Side-chain substitutions in a nanobody designed against a thioesterase

The target is a thioesterase from Bacteroidota: MDVFELPFNQFVGIEPSPDNEYLLFLNEKDIYHNHLKTVHASAQFALAEATSGFFLISQFRELTNIFPVVRKVEIKYKKPAQGCLYSKAGFIGTERERIIKELNERKRVLISVRVLLYDSGGNNVMQADFEWFLAMK

The starting nanobody, numbered sequentially rather than by an antibody scheme, is: EVQLVESGGGVVQPGGSLRLSCAASGFLFNRHLVSWVRQAPGKGPEWVSSIFNGGTLIMYADSVKGRFTISRDNSKNTLYLQMNSLRPEDTALYYCAKDNYYSRTFDRSSQGTLVTVSS

Backbone model:
């Protein structure tokens, strides 16, 4: 089952990005709009959370026994978000190779994933830093 | 109907090169994470490499990093794996798969292509 086939992500309308520079996509829907005709902060967060999880899981496909849990999220809503939203993700202050080494040695690691949301004009409208706890069984 | 057909396998000496192809149909190929997976005789499946979209994400298993290159041609709906500096431990059945993130499994829906690296 793809990340896009999960019931909650389908309910929100989270899709693979049609633009190949981005990871995930949230199409414009009336149900996201707040009273100012901008995308509701909760819909933005749903896109960012799905992106963070998708990115993280994609990085560790050779590890079949990891158990990831989000511990903390820091969010900055930078600009009014209108229309379709697109996401990018990356690690903060570490790299995949270091994470795997620490998991193999200590069976757990605390890492941060930064998600950036963009509008169709390429403007960064939101940043979310997800602190993930990864454990091996 | 989703169909994945692999080709390009064969027998090669250590240090040699092969290029594998995977032709996809009935599948939104360029909008999903697609992976190369290999299975050596008597062993479970081993993830090799993945590519998402137009290369927004590319990842390699440590065992193949620097030797293998994943790529794709969207106009041909085809995934490639360039394998250089092949070693005997690369001997396996190679197949491509649509990645299933949450089950953490590699469900084979195709026959694959055999790579044998031996003197």
């Amino acid at each position: 089952m793809d990340v896009f086939e999960l019931p909650f992500n389908q309910f929100v309308g989270i899709e693979p990005s049609p633009d190949n520079e981005y990871l995930l996509f949230l199409n414009e829907k009336d149900i996201y709009h707040n009273h100012l005709k901008t995308v509701h902060a909760s819909a933005q967060f749903a896109l960012a959370e799905a992106t963070s999880g998708f990115f993280l899981i994609s990085q560790f496909r050779e590890l079949t026994n990891i158990f990831p849990v989000v511990r903390k999220v820091e969010i900055k809503y930078k600009k009014p978000a209108q229309g379709c939203l697109y996401s990018k993700a990356g690690f903060i202050g570490t790299e995949r190779e270091r994470i795997i080494k620490e998991l193999n040695e200590r069976k757990r690691v605390l890492i941060s994933v930064r998600v950036l949301l963009y509008d169709s004009g390429g403007n960064n409208v939101m940043q979310a830093d997800f602190e993930w706890f990864l454990a091996m069984k | 109907e989703v169909q994945l057909v692999e080709s390009g396998g064969g027998v090669v000496q250590p240090g040699g090169s092969l290029r594998l192809s995977c032709a996809a149909s009935g599948f939104l190929f360029n909008r999903h994470l697609v992976s190369w997976v290999r299975q050596a005789p008597g062993k479970g499946p081993e993830w090799v490499s993945s590519i998402f979209n137009g290369g927004t994400l590319i990842m390699y298993a440590d065992s193949v990093k620097g030797r293998f290159t994943i790529s794709r041609d969207n106009s041909k709906n085809t995934l490639y794996l360039q394998m250089n500096s092949l070693r005997p431990e690369d001997t396996a059945l190679y197949y491509c798969a649509k990645d299933n993130y949450y089950s953490r499994t590699f469900d084979r829906s195709s026959q694959g292509t055999l790579v044998t690296v031996s003197s």

Every structure and every judgment about binding here comes from computation, not from experiment.

1. The first candidate makes G54→N, Y101→F and R104→G in the nanobody. G54 grazes target N20, Y101 lies against target D2, V3, F54 and I57, and R104 hydrogen-bonds to the target backbone at F60 and L63. Together the substitutions are expected to hurt badly. No reliable binding geometry emerges, so the loss cannot be traced to a particular contact.

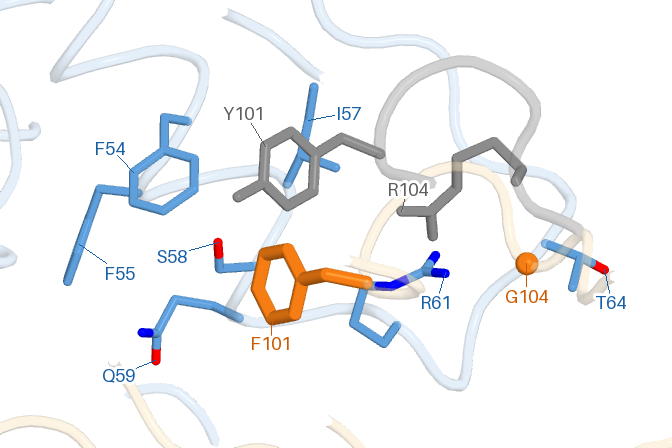
Y101→F and R104→G overlaid on the parent's pose, with old side chains gray, new ones orange and target residues, including F54, I57 and R61, blue. In every panel, a dashed line is a polar contact in that particular model; the description keeps to bonds found in a majority of the models.

2. L33→Y enlarges a leucine that only brushes target S58. The substitution is predicted to be deleterious. The tyrosine's contacts are uncertain, but its ring may need more room than this site offers.

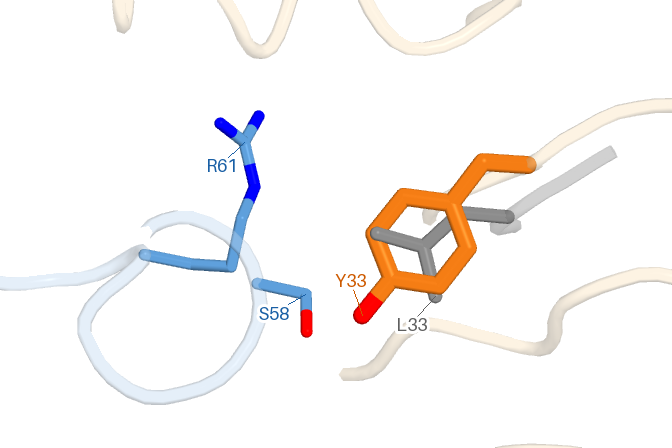
L33→Y beside target S58 and R61.

3. R104→Q replaces the arginine that bonds to the backbone of target F60 and L63 while lying near the like-charged target R61. The prediction is neutral, and the parent sequence is kept. Glutamine rests against target I66 and hydrogen-bonds to its backbone. The new bond and the relief from repulsion plausibly offset the bonds given up.

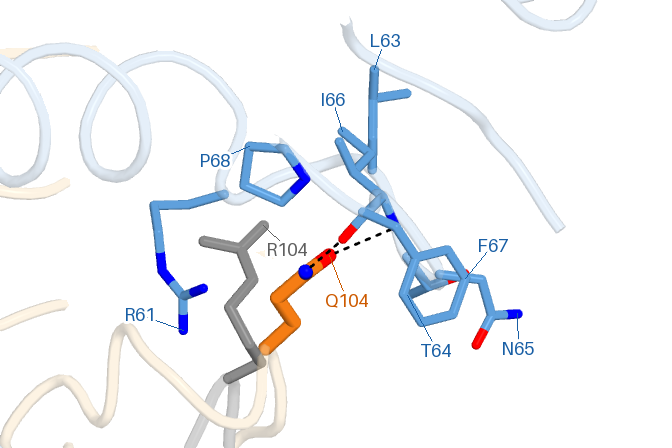
R104→Q with target R61, L63 and I66.

4. This candidate combines R31→Y, Y102→S and R104→W. R31 forms a salt bridge with target E15 and touches P16, Y102 meets target V3 and L6, and R104 bonds to the target backbone. The set is predicted to be strongly deleterious. The modelled complex is unreliable, though a lost charge pair, a missing ring at 102 and a bulky one at 104 could each contribute.

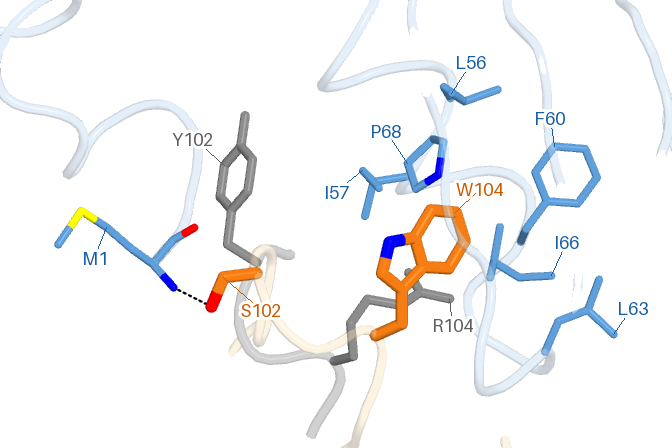
R104→W and Y102→S with target M1, I57, F60 and I66.

5. F52→M, G54→N and L57→W fall close together. F52 contacts target P16, L23 and F54, G54 lies at the edge of target N20, and L57 contacts target L23 and F55. These substitutions are expected to hurt. Their contacts cannot be assigned with confidence, but methionine and tryptophan may fit this nonpolar patch less well despite being hydrophobic.

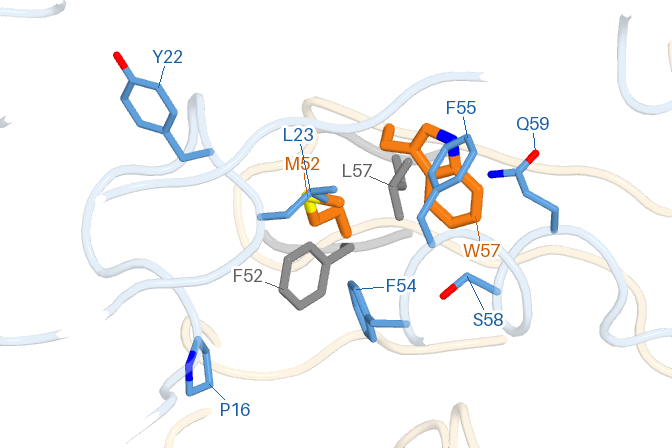
F52→M and L57→W overlaid on the parent's pose, near target P16, L23, F54 and F55.

6. G54→E adds a side chain beside target N20, while Y101→F removes the hydroxyl from the ring touching target D2, V3, F54 and I57. The pair is predicted to be neutral and is not carried forward. Glutamate touches and hydrogen-bonds to target N20, and phenylalanine exchanges target V3 for S58 and R61. Meanwhile, nanobody L57 loses target F55, and R104 loses its bond to target F60. Gains and losses may cancel, and the hydroxyl at 101 appears dispensable in this setting.

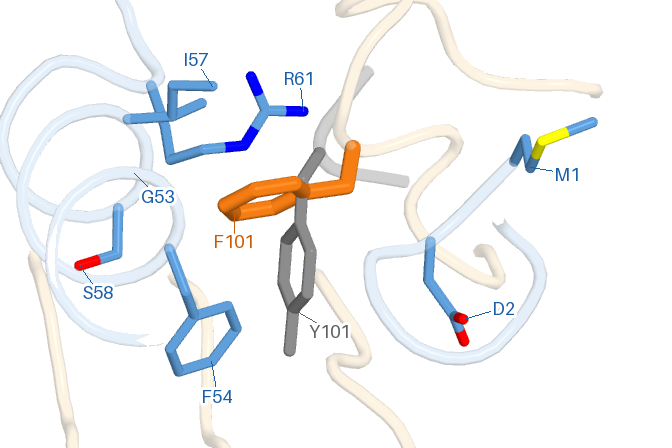
Y101→F among target D2, F54, I57, S58 and R61.

7. F52→I and R104→K alter the ring lying against target P16, L23 and F54 and the arginine bonded to target F60 and L63. The predicted effect is deleterious. There is no trustworthy pose to explain it. Since position 104 tolerates glutamine, suspicion leans toward the loss of the ring, although lysine is not tested alone.

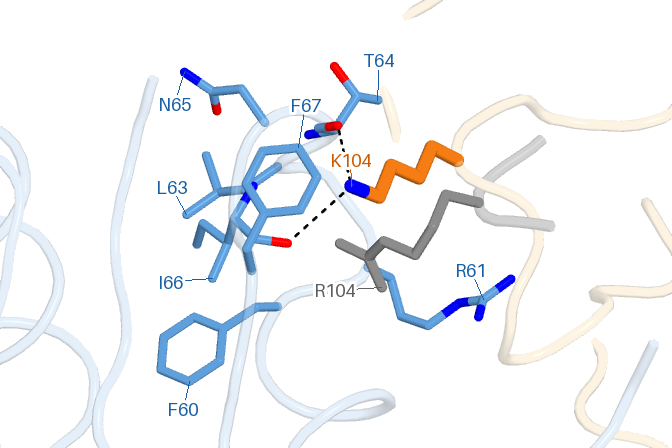
R104→K with target F60, R61, L63 and I66.

8. Next come L57→V, D99→N and Y101→L. L57 touches target L23 and F55, D99 forms a salt bridge with target R61, and Y101 meets target D2, V3, F54 and I57. The combination is expected to hurt severely, and its placement on the target is uncertain. Asparagine cannot preserve the salt bridge, which is one possible cause among the three changes.

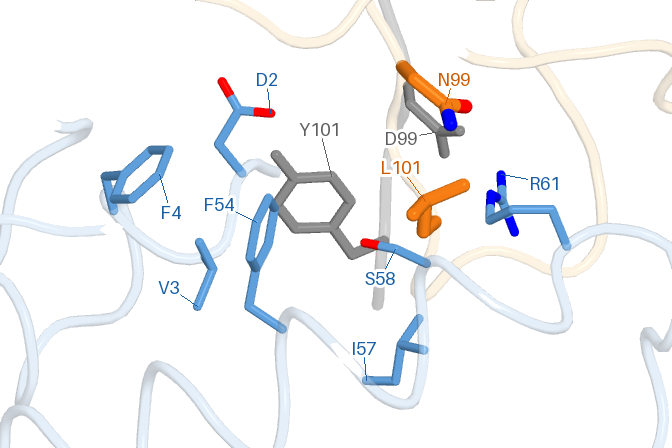
Y101→L and D99→N overlaid on the parent's pose, near target F54, I57 and R61.

9. R31→I, N53→A and F106→G all shorten side chains. R31 pairs with target E15, N53 hydrogen-bonds to the backbone of target S17, and F106 leans on target R61. This candidate is predicted to be strongly deleterious. Its structure is in doubt, but the new residues lack the charge, amide and ring behind those interactions, so several losses may add up.

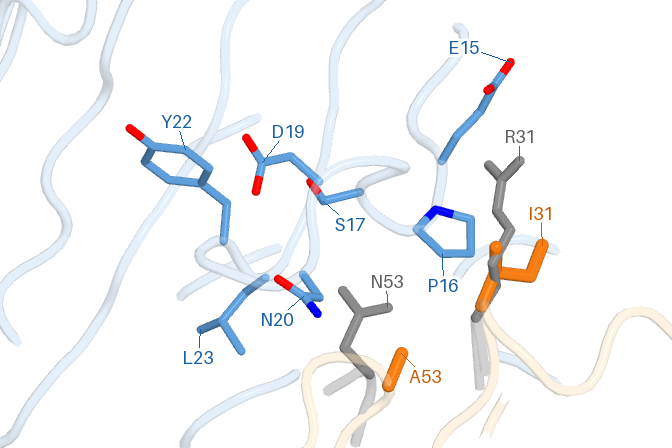
R31→I and N53→A overlaid on the parent's pose, near target E15, P16 and S17.

10. Y101→E, T105→E and F106→L lie in the nanobody's third binding loop. Y101 touches target D2, V3, F54 and I57, while F106 rests on target R61 and T105 just reaches it. A strongly deleterious effect is predicted. No dependable contacts can be read, though a carboxylate at 101 would probably sit poorly between hydrophobic residues and the acidic target D2.

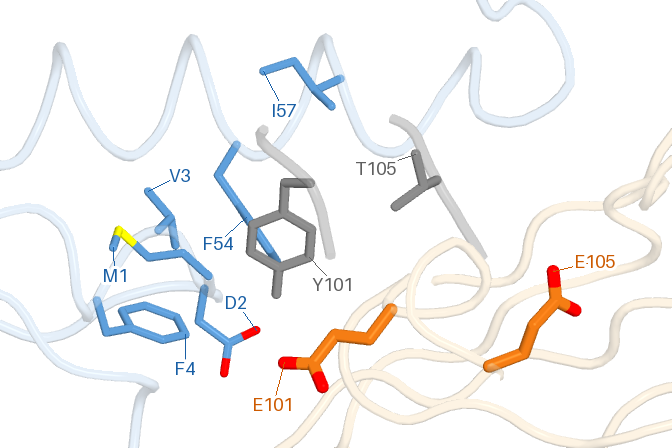
Y101→E and T105→E overlaid on the parent's pose, near target D2, V3, F54 and I57.

11. N30→R changes a residue with no persistent target contact, and G54→N changes the glycine near target N20. The pair is expected to hurt, so the starting design remains the parent sequence. The pose is too uncertain to supply a reason. Every candidate containing G54→N fares poorly, but none isolates it, and the neutral candidate with glutamate there suggests that glycine is not essential.

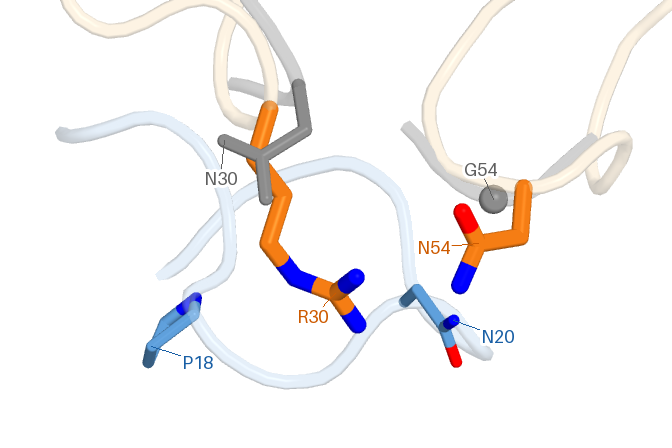
G54→N and N30→R overlaid on the parent's pose, near target P18 and N20.

12. Y101→V puts a small branched side chain in place of the ring against target D2, V3, F54 and I57. The substitution is predicted to be beneficial, and this candidate becomes the parent sequence. Valine contacts target F54, I57 and S58, while its neighbor Y102 now touches target F54 and hydrogen-bonds to its backbone. Nanobody T56 gains target E21 but loses L23 and its bond to N20, and nanobody N100 loses its bond to target M1. The smaller residue probably lets Y102 settle against the target helix, outweighing those losses.

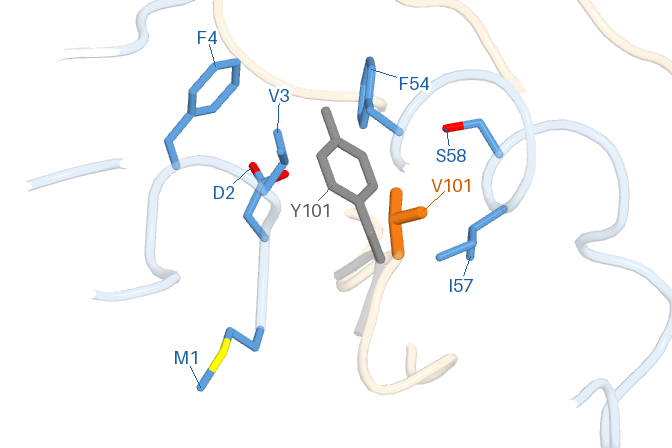
Y101→V with target D2, V3, F54, I57 and S58.

13. M59→L and Y102→F are made on the new parent. M59 touches target S58 and Q59, and Y102 sits among target V3, L6, G53, F54 and I57, bonding to the backbone of M1 and F54. The substitutions are expected to help, and both are carried forward. Leucine touches only target Q59. Phenylalanine keeps the ring contacts and the backbone bond to target M1 but gives up the bond to F54. These contacts do not explain the gain, and neither substitution can be credited alone.

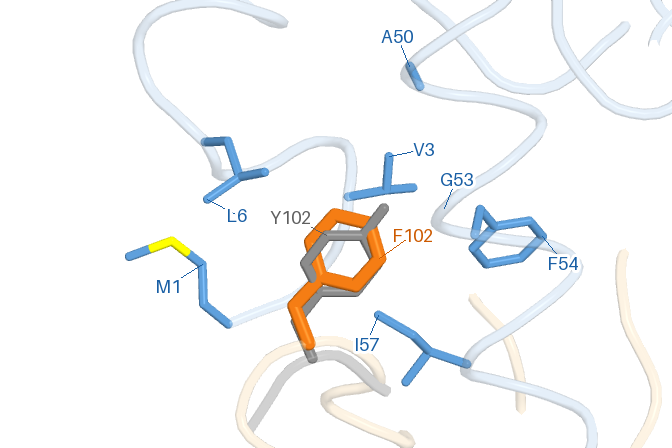
Y102→F among target M1, V3, L6, G53, F54 and I57.

14. R31→N changes a residue now resting on target P16, and V101→Y restores tyrosine where valine meets target F54, I57 and S58. Relative to the parent sequence, the pair is expected to hurt greatly. Asparagine still touches target P16. Tyrosine spreads over target D2, V3, G53, F54 and I57, and both it and nanobody N100 gain hydrogen bonds. However, nanobody F102 loses target V3, G53 and its backbone bond to M1. The likely reading is that a ring at 101 displaces the ring at 102, although R31→N may share the blame.

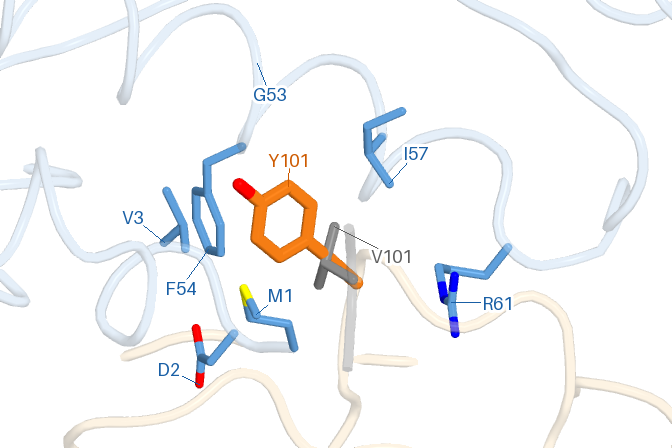
V101→Y with target D2, V3, G53, F54, I57 and R61.

15. This candidate makes F102→Y, R104→Q and D107→E. F102 lies among target V3, L6, G53, F54 and I57, R104 bonds to target F60 and L63 near R61, and D107 has no lasting target contact. The set is predicted to be beneficial and is adopted. Tyrosine keeps the ring contacts and regains the bond to the backbone of target F54, glutamine touches and bonds to target I66, and E107 still finds no steady partner. Nanobody V101 loses target S58. The restored bond and reduced repulsion near R61 may both contribute, but R104→Q alone is neutral in the starting design, so the credit cannot be divided.

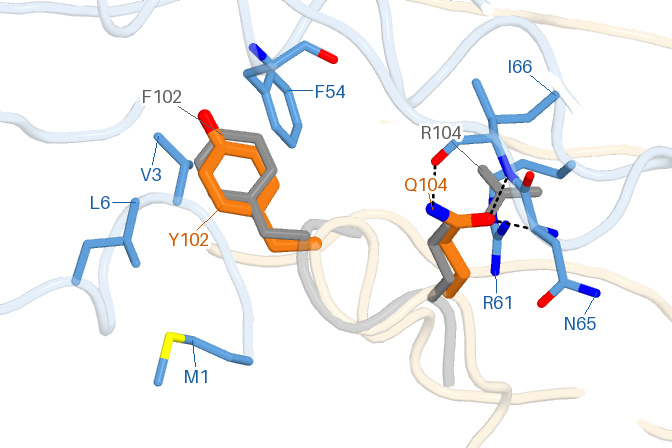
F102→Y and R104→Q with target V3, L6, F54, R61 and I66.

Candidate 15 is the best design overall, differing from the start by M59→L, Y101→V, R104→Q and D107→E. Together these substitutions are expected to help greatly, although the modelled interface is only moderately confident.

Its sequence is: EVQLVESGGGVVQPGGSLRLSCAASGFLFNRHLVSWVRQAPGKGPEWVSSIFNGGTLILYADSVKGRFTISRDNSKNTLYLQMNSLRPEDTALYYCAKDNVYSQTFERSSQGTLVTVSS

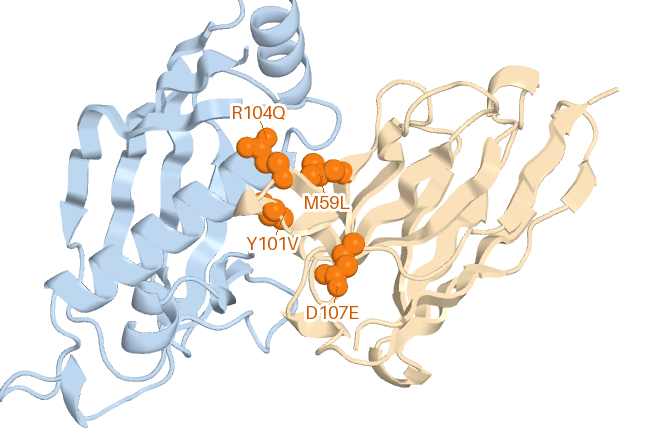
The whole final complex, with the target pale blue, the nanobody pale orange and the side chains that differ from the start as orange spheres.

Against this target, the predictions most clearly favor a small hydrophobic side chain, valine, at nanobody position 101 beside an aromatic one at 102. Tyrosine or phenylalanine at 102 can then lie among target V3, L6, G53, F54 and I57. A second nonpolar patch, around target P16, L23, F54 and F55, is covered by nanobody F52 and L57. Leucine at 59 against target Q59 and glutamine at 104 bonded to target I66 belong to favored combinations, though neither shows a benefit alone.

The favored design also keeps salt bridges from nanobody D99, K98 and K65 to target R61, E5 and E97, respectively, hydrogen bonds from nanobody H32 and N53 to target D2 and S17, and the F106 ring against target R61. The predictions disfavor tyrosine at 33 and a bulky ring at 101. With less certainty, because the substitutions come in groups, they also argue against replacing F52 or L57, putting asparagine at 54 or a charge at 101, neutralizing R31 or D99, and removing the ring at 102 or 106.